# A nanobody against a Hyphomicrobiales helix-turn-helix protein

Target, a helix-turn-helix protein from Hyphomicrobiales (possibly a single domain of it): MAHVSSHTSVQPDEWLCTKEVARLTKLSPSLYEKARLPGRWNGLPWYKIGGRVLYRKSEVLAWMDSFRIEGGVRHV

Starting nanobody (VHH): QVQLQESGGGLVQAGGSLRLSCAASGNTSSINAVGWYRQAPGKERELVASIYRNGVTNYADSVKGRFTISRDNAKNTVYLQMNSLKPEDTAVYYCAAVLLTYDSSGRVVPGGIDYWGQGTQVTVSS

Computed backbone of the complex, before any changes:
């Protein structure tokens, strides 16, 4: 079992597979798979590298941040 | 419902510039992201540039420094300024929009609804 340790001084382009993106975002892998179908888009860039589909972690986080609701949770 | 209309495509010599426009109508306040894709004959559609509602932009490596995406909220229009055009930029360019939507529990549904324009041809001659 591998850990990403605090001594990782340079990981600006950490690459994630679909399962890792789903885990990071707490959304289903199916959401990402459907967004890659021809004629579909969810706003998240993705890459085909060496025959694999990968995502940049920084872009995933920026995409998630784009859904921020102004004012936060309301109690009323 | 959102409708997207692209314009600004055409024939241009290598080294030239074009500005594409994507005018949005309908429920535009729900748009979370707008992007430009392109598809050359025999190639897969690729993301060229995109802009989120919070202003963050994304660019394909092949266009960085040459293309600029921008938004005019008063006109509900997103632009793609294309400078230093090359023959390999020849493609049909599509505008796409992704809506910010919610489920019955009030949770955000990322990427639940997307709309696409009809495309505009850009041809760069040598």
């Amino acid at each position: 079992m591998a850990h990403v340790s605090s001594h990782t001084s340079v990981q600006p382009d950490e690459w994630l597979c679909t399962k890792e993106v789903a885990r990071l975002t707490k959304l289903s892998p199916s959401l990402y798979e459907k967004a890659r179908l021809p004629g579909r888009w969810n706003g998240l860039p993705w890459y085909k590298i060496g025959g694999r589909v990968l995502y940049r972690k920084s872009e995933v986080l920026a995409w998630m941040d784009s859904f921020r609701i102004e004012g936060g949770v309301r109690h009323v | 419902q959102v409708q997207l209309q692209e314009s600004g495509g055409g024939l241009v010599q290598a080294g030239g510039s074009l500005r594409l426009s994507c005018a949005a109508s309908g429920n535009t306040s729900s748009i979370n992201a707008v992007g430009w894709y392109r598809q050359a004959p025999g190639k897969e559609r690729e993301l060229v540039a995109s802009i989120y509602r919070n202003g963050v932009t994304n660019y394909a490596d092949s266009v960085k420094g040459r293309f600029t995406i921008s938004r005019d909220n008063a006109k509900n229009t997103v632009y793609l300024q294309m400078n230093s055009l090359k023959p390999e930029d020849t493609a049909v360019y599509y505008c796409a929009a992704v809506l910010l939507t919610y489920d019955s529990s009030g949770r955000v549904v990322p990427g639940g609804i997307d709309y696409w324009g009809q495309g505009t041809q850009v041809t760069v001659s040598s």

On the target, the site combines a loop from Gly39 to Pro45, which carries Arg40 and Trp41, with a helical face bearing Ala62, Trp63, Ser66 and Phe67. The nanobody surrounds Trp41 with framework and CDR side chains and meets the helix with all three CDRs.

All structures and shifts in binding here come from computation, not experiment. Each variant mutates the nanobody and is compared with the baseline, the best design so far. Numbering is sequential along each chain and follows no antibody scheme.

## CDR1 and CDR3 along the helix and loop

Mutating asparagine 32 to threonine and tyrosine 102 to methionine is expected to reduce affinity sharply. In CDR1, Asn32 hydrogen-bonds to target Ser66 and rests on Phe67, while Tyr102 in CDR3 only grazes target Ile69. The variant cannot be placed reliably, but the shorter threonine may fail to reach Ser66.

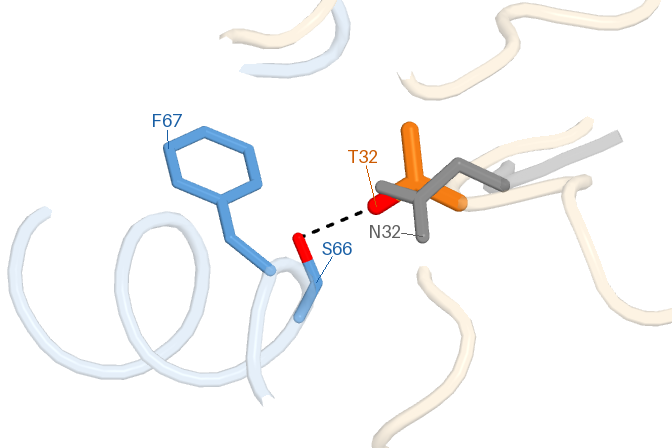
Asparagine 32 to threonine near target Ser66 and Phe67, with the old side chain gray, the new one orange and target residues blue. In every panel, a dashed line is a polar contact in that particular model; the discussion ignores those that don't recur across predictions.

Glycine 111 to arginine with glycine 112 to alanine is expected to reduce affinity. Both CDR3 glycines lie lightly against target Arg40, and the new binding mode is uncertain. Arginine could repel Arg40, or the loop may need glycine's flexibility.

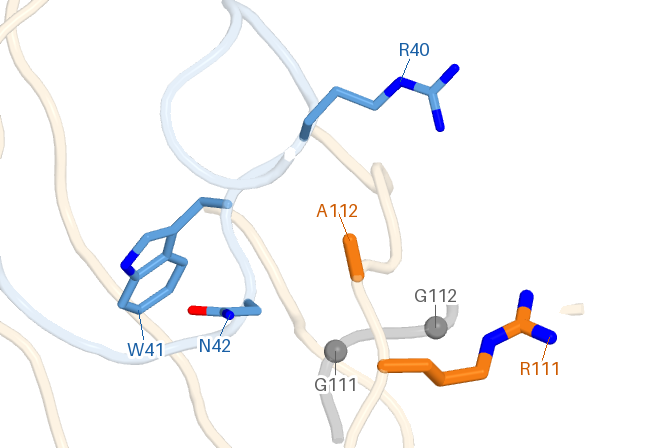
Glycine 111 to arginine and glycine 112 to alanine, with target Arg40, Trp41 and Asn42.

For alanine 96 to leucine plus proline 110 to isoleucine, a large drop in affinity is expected. In CDR3, Ala96 touches target Trp41, and Pro110 nestles against target Leu27, Trp63 and Phe67. No dependable complex emerges, perhaps because larger side chains crowd these hydrophobic contacts.

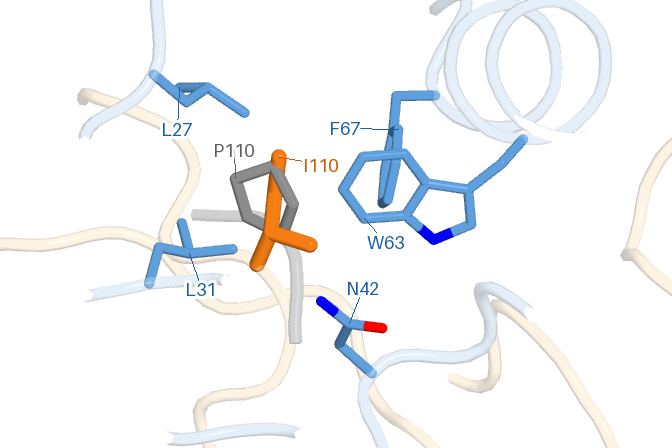
Proline 110 to isoleucine, with target Leu27, Trp63 and Phe67.

Alanine 33 to leucine and tyrosine 102 to serine are together expected to reduce affinity greatly. Ala33 in CDR1 just reaches target Trp41 and Gly43, where leucine may not fit, and serine removes the ring beside target Ile69. The model is too uncertain to separate these effects.

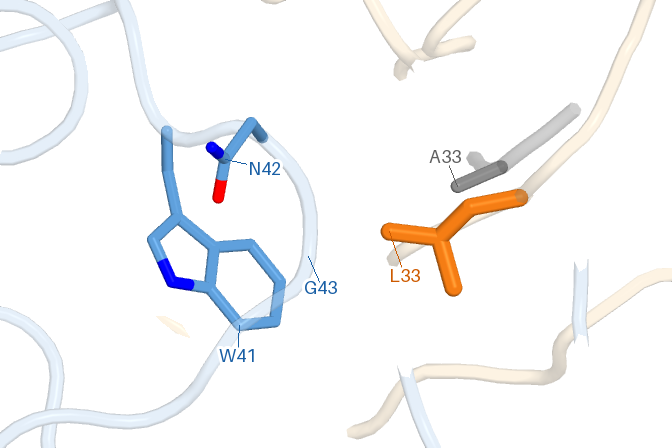
Alanine 33 to leucine, with target Trp41, Asn42 and Gly43.

## Around target Trp41 and CDR2

Valine 34 to methionine with isoleucine 113 to serine is expected to enhance affinity, and the variant becomes the baseline. Met34 in CDR1 brushes target Trp41 as valine does, and neither residue at CDR3 position 113 keeps a steady hold on the target. The contacts do not explain the gain.

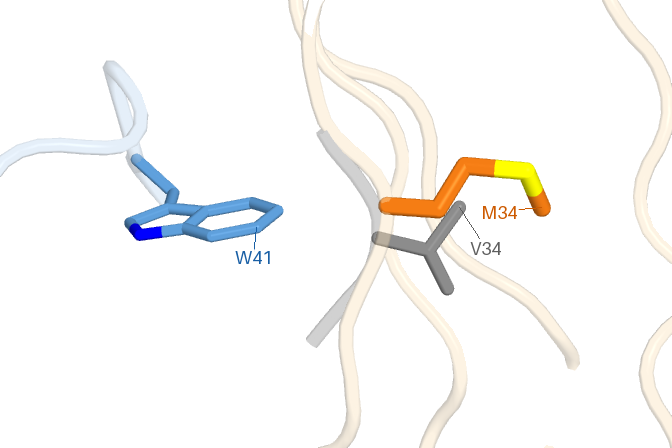
Valine 34 to methionine beside target Trp41.

Pairing tyrosine 52 to phenylalanine with valine 98 to glycine is expected to reduce affinity steeply. Tyr52 in CDR2 hydrogen-bonds to the backbone of target Gly43 and lies against Ala62, Trp63 and Ser66, while Val98 in CDR3 covers target Trp41 and Asn42. The resulting pose is unreliable, but losing the hydroxyl and the valine side chain plausibly loosens the grip on this loop.

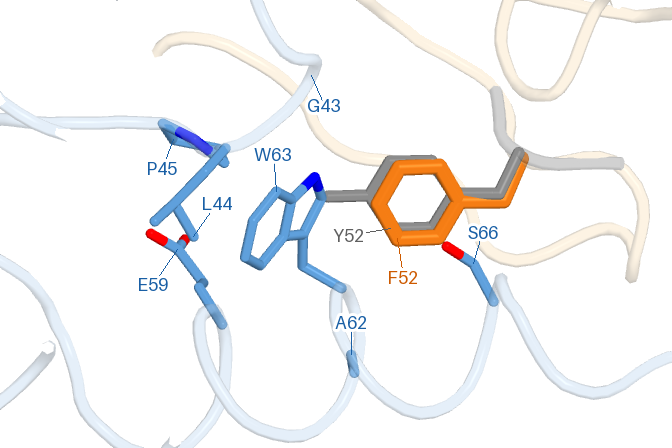
Tyrosine 52 to phenylalanine, overlaid on the earlier pose, with target Gly43, Ala62, Trp63 and Ser66.

Much lower affinity is expected from serine 50 to glycine with tyrosine 102 to phenylalanine. Ser50 in CDR2 sits against target Trp41, so glycine may leave a gap, while position 102 loses only a hydroxyl at the edge of the site. Without a trustworthy complex, the cause stays open.

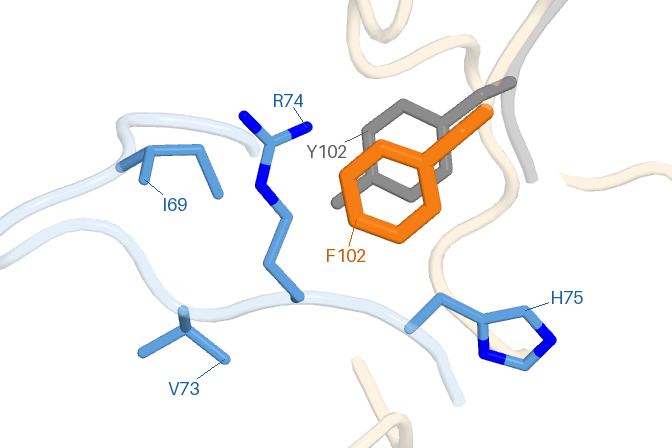
Tyrosine 102 to phenylalanine, with target Ile69, Val73, Arg74 and His75.

Valine 56 to lysine and valine 108 to proline are jointly expected to enhance affinity, and both carry forward. In CDR2, a faint contact with target Ala62 gives way to a salt bridge between Lys56 and target Asp65. Position 108 in CDR3 moves from target Phe67 to Ile69, and the nanobody's Ala33 settles onto target Trp41. The new charge pair or a stiffer CDR3 could account for the gain.

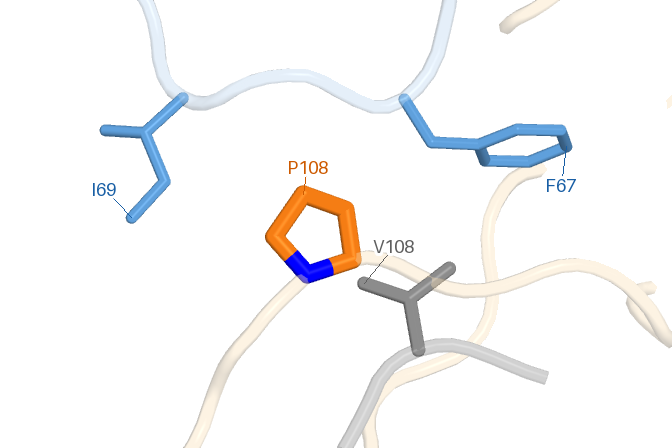
Valine 108 to proline, with target Phe67 and Ile69.

Glycine 35 to phenylalanine with proline 108 to tyrosine is expected to reduce affinity markedly. Where CDR1's glycine hardly meets target Trp41, Phe35 presses on Trp41 and Gly43, and Tyr108 leaves target Ile69 for Val76. The nanobody shifts, gaining some contacts but losing those of its Asn32 and Ala33, which suggests that the added bulk displaces it.

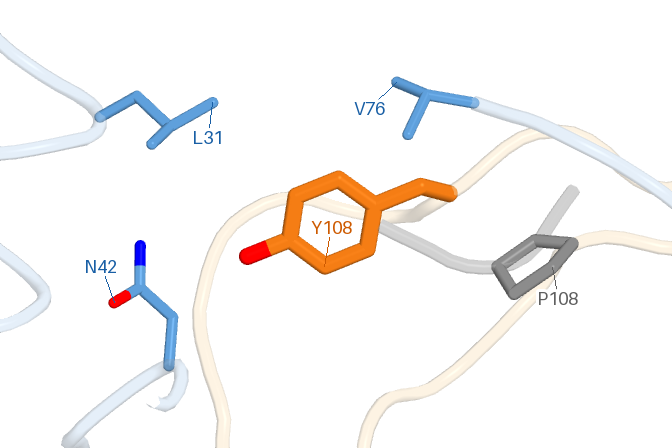
Proline 108 to tyrosine, with the old binder overlaid on the new pose, near target Leu31, Asn42 and Val76.

A large loss of affinity is expected when serine 50 goes to arginine and tyrosine 52 to leucine. Arg50 keeps the contact with target Trp41, reaches Pro45 and takes over the hydrogen bond to Gly43. Leu52 stays on the helix but loses Gly43, and the nanobody's Ala33 leaves target Trp41. Supplying that bond from another residue apparently cannot replace the original arrangement.

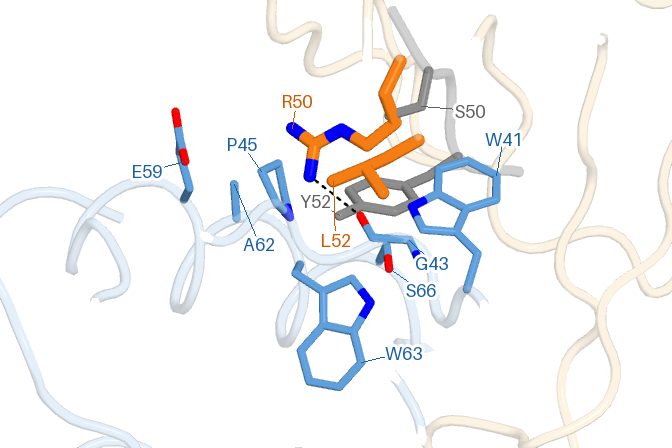
Serine 50 to arginine and tyrosine 52 to leucine, with target Trp41, Gly43, Pro45 and Trp63.

Tyrosine 52 to methionine with proline 108 to valine is expected to reduce affinity severely. Methionine offers neither a ring for target Trp63 nor a hydroxyl for Gly43, and the proline on target Ile69 is gone. The complex is poorly defined, but earlier baselines accommodate Val108, making position 52 the likelier cause.

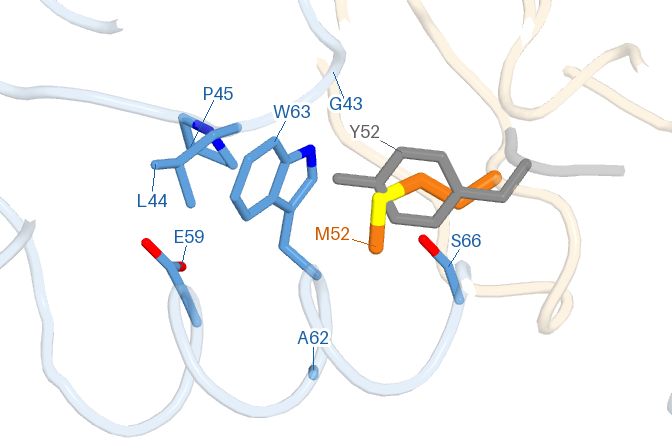
Tyrosine 52 to methionine, with target Gly43, Ala62, Trp63 and Ser66.

Lysine 56 to valine with threonine 101 to aspartate is expected to enhance affinity, giving a new baseline. The salt bridge to target Asp65 reverts to a light touch on Ala62, and CDR3 position 101 has no persistent target contact before or after. The contacts leave this gain unexplained, though the salt bridge appears dispensable.

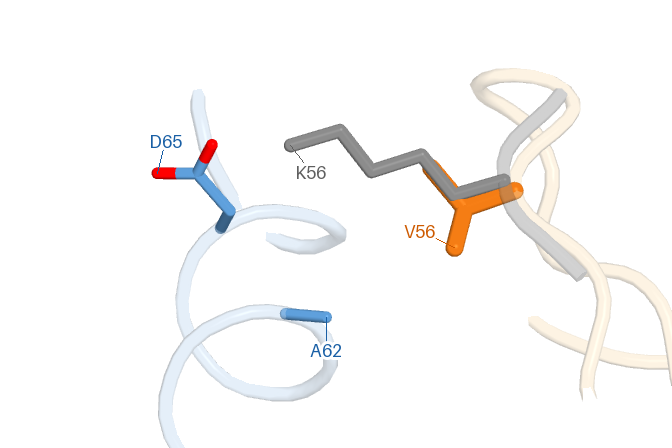
Lysine 56 to valine, with target Ala62 and Asp65.

## The hydrophobic patch and the floor beneath target Trp41

With glycine 35 to isoleucine and proline 110 to tyrosine, affinity is expected to fall a long way. Both mutations add volume, one beside target Trp41 and the other against target Leu27, Trp63 and Phe67. Crowding is plausible, although no credible pose shows it.

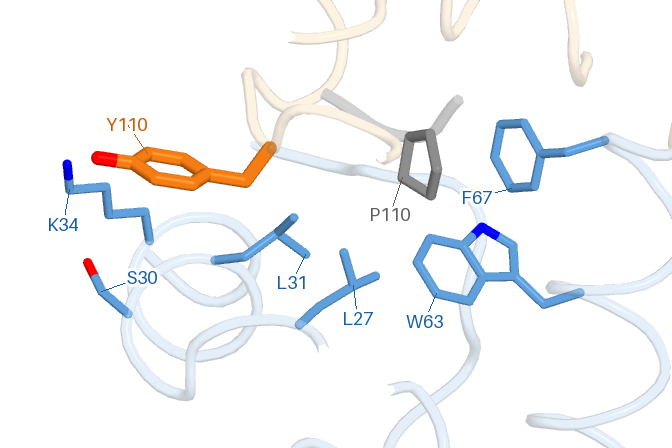
Proline 110 to tyrosine, overlaid on the earlier pose, with target Leu27, Leu31, Trp63 and Phe67.

Leucine 100 to tyrosine with proline 110 to glycine is expected to reduce affinity heavily. In CDR3, Tyr100 retains leucine's contact with target Phe67 and adds a hydrogen bond to the Asn42 backbone. Gly110, however, abandons the hydrophobic patch and only skims target Leu31. The nanobody's Arg53 also loses a hydrogen bond to the backbone of target Arg68. The emptied patch probably outweighs the new bond.

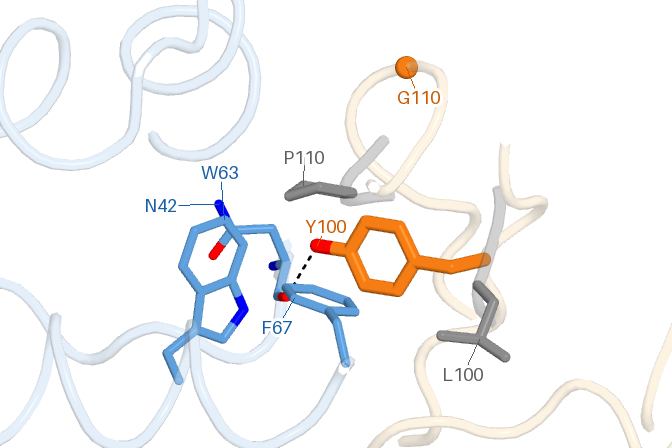
Leucine 100 to tyrosine and proline 110 to glycine, with the old binder overlaid on the new pose, near target Asn42, Trp63 and Phe67.

Glycine 35 to proline plus valine 56 to isoleucine is expected to reduce affinity substantially. The old residues make only marginal contact, with target Trp41 and Ala62 respectively, and the new ones cannot be located with confidence. Proline may crowd the tryptophan or distort the nanobody's strand.

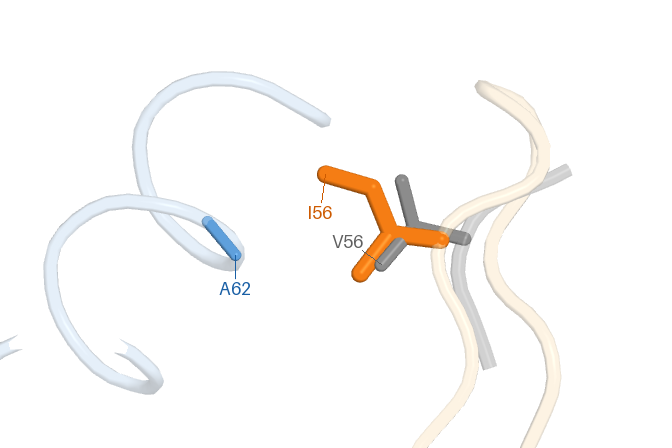
Valine 56 to isoleucine beside target Ala62.

Affinity is expected to drop sharply with serine 29 to glycine and glycine 35 to arginine. Ser29 in CDR1 has no lasting target contact, whereas Gly35 lies next to target Trp41. The binding mode is unresolved, but arginine, like every replacement tried at position 35, may take up space the tryptophan needs.

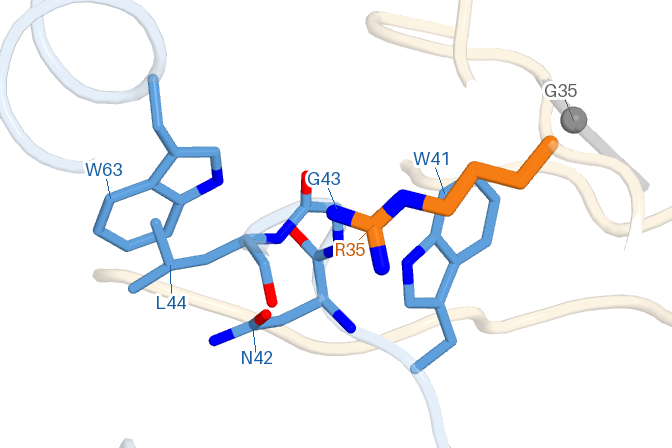
Glycine 35 to arginine, overlaid on the earlier pose, with target Trp41, Asn42 and Gly43.

## Polar contacts with the target loop, and the CDR3 rim

Tyrosine 52 to phenylalanine with aspartate 114 to asparagine is expected to reduce affinity greatly. Phe52 preserves the ring's packing but cannot hydrogen-bond to target Gly43. In CDR3, Asp114 forms a salt bridge with target Arg40 and a hydrogen bond to the Trp41 backbone, whereas Asn114 touches both residues but hydrogen-bonds only to Arg40. Because the shapes change so little, the lost polar interactions are the likely cause.

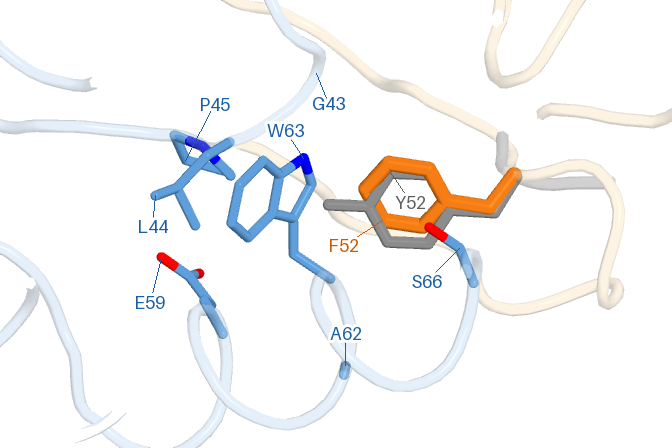
Tyrosine 52 to phenylalanine, with target Gly43, Trp63 and Ser66.

From proline 108 to leucine and valine 109 to tyrosine, a steep fall in affinity is expected. Position 108 trades target Ile69 for Phe67, and position 109 exchanges a glancing contact with Phe67 for packing against target Leu31. A salt bridge between framework Asp61 and target Arg56 disappears, so the bulkier loop may disturb the wider fit.

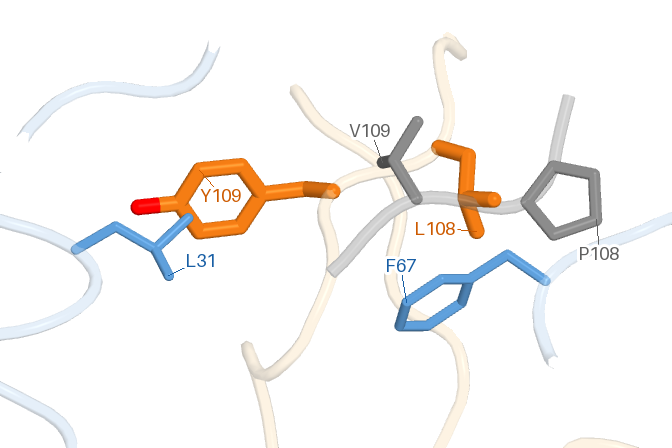
Proline 108 to leucine and valine 109 to tyrosine, with the old binder overlaid on the new pose, near target Leu31 and Phe67.

Combining tyrosine 52 to phenylalanine with aspartate 114 to leucine is expected to reduce affinity severely. Neither new side chain can make the old polar bonds to target Gly43, Arg40 or Trp41. No convincing complex forms in the model, consistent with those bonds helping to position the nanobody.

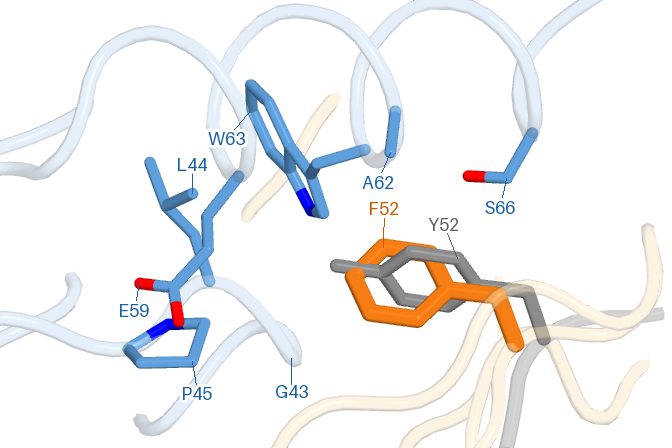
Tyrosine 52 to phenylalanine, with target Gly43, Pro45 and Trp63.

## The resulting complex

The best design overall: QVQLQESGGGLVQAGGSLRLSCAASGNTSSINAMGWYRQAPGKERELVASIYRNGVTNYADSVKGRFTISRDNAKNTVYLQMNSLKPEDTAVYYCAAVLLDYDSSGRPVPGGSDYWGQGTQVTVSS

It carries valine 34 to methionine, threonine 101 to aspartate, valine 108 to proline and isoleucine 113 to serine. Its interface is modelled with confidence, and it is expected to have much higher affinity than the starting nanobody. Mutations always come in pairs, so none earns the credit alone.

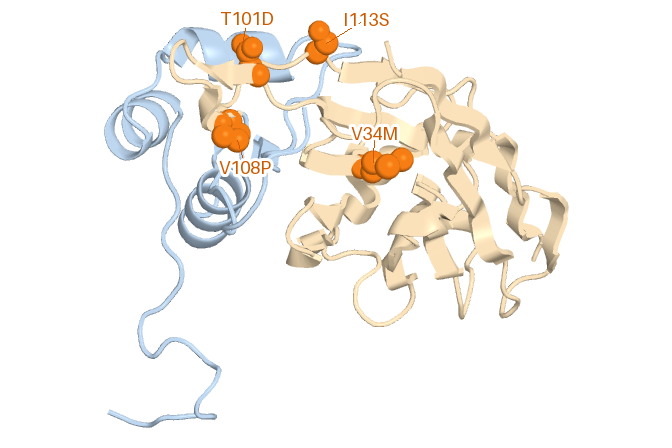
The whole final complex, with the target pale blue, the nanobody pale orange and side chains that differ from the start as orange spheres.

## What the target wants from a binder

The predictions favor a snug pocket for target Trp41, lined by the nanobody's Tyr37, Val98 and Trp116, with small residues at positions 33, 35, 50 and 96. They favor tyrosine at 52, whose ring meets the helix while its hydroxyl reaches the target loop, and aspartate at 114, opposite target Arg40.

On the helical side, the preferred design has Pro110 filling the patch of target Leu27, Trp63 and Phe67, Leu100 on Phe67, and a compact Pro108 against Ile69. The nanobody's Asn32 and Arg53 supply hydrogen bonds along target residues 66 to 68, and its Asp61 pairs with target Arg56.

The predictions argue against adding bulk around target Trp41, replacing the nanobody's Pro110, or stripping the polar groups from positions 52 and 114. An extra salt bridge or hydrogen bond seems to matter less than preserving this fit.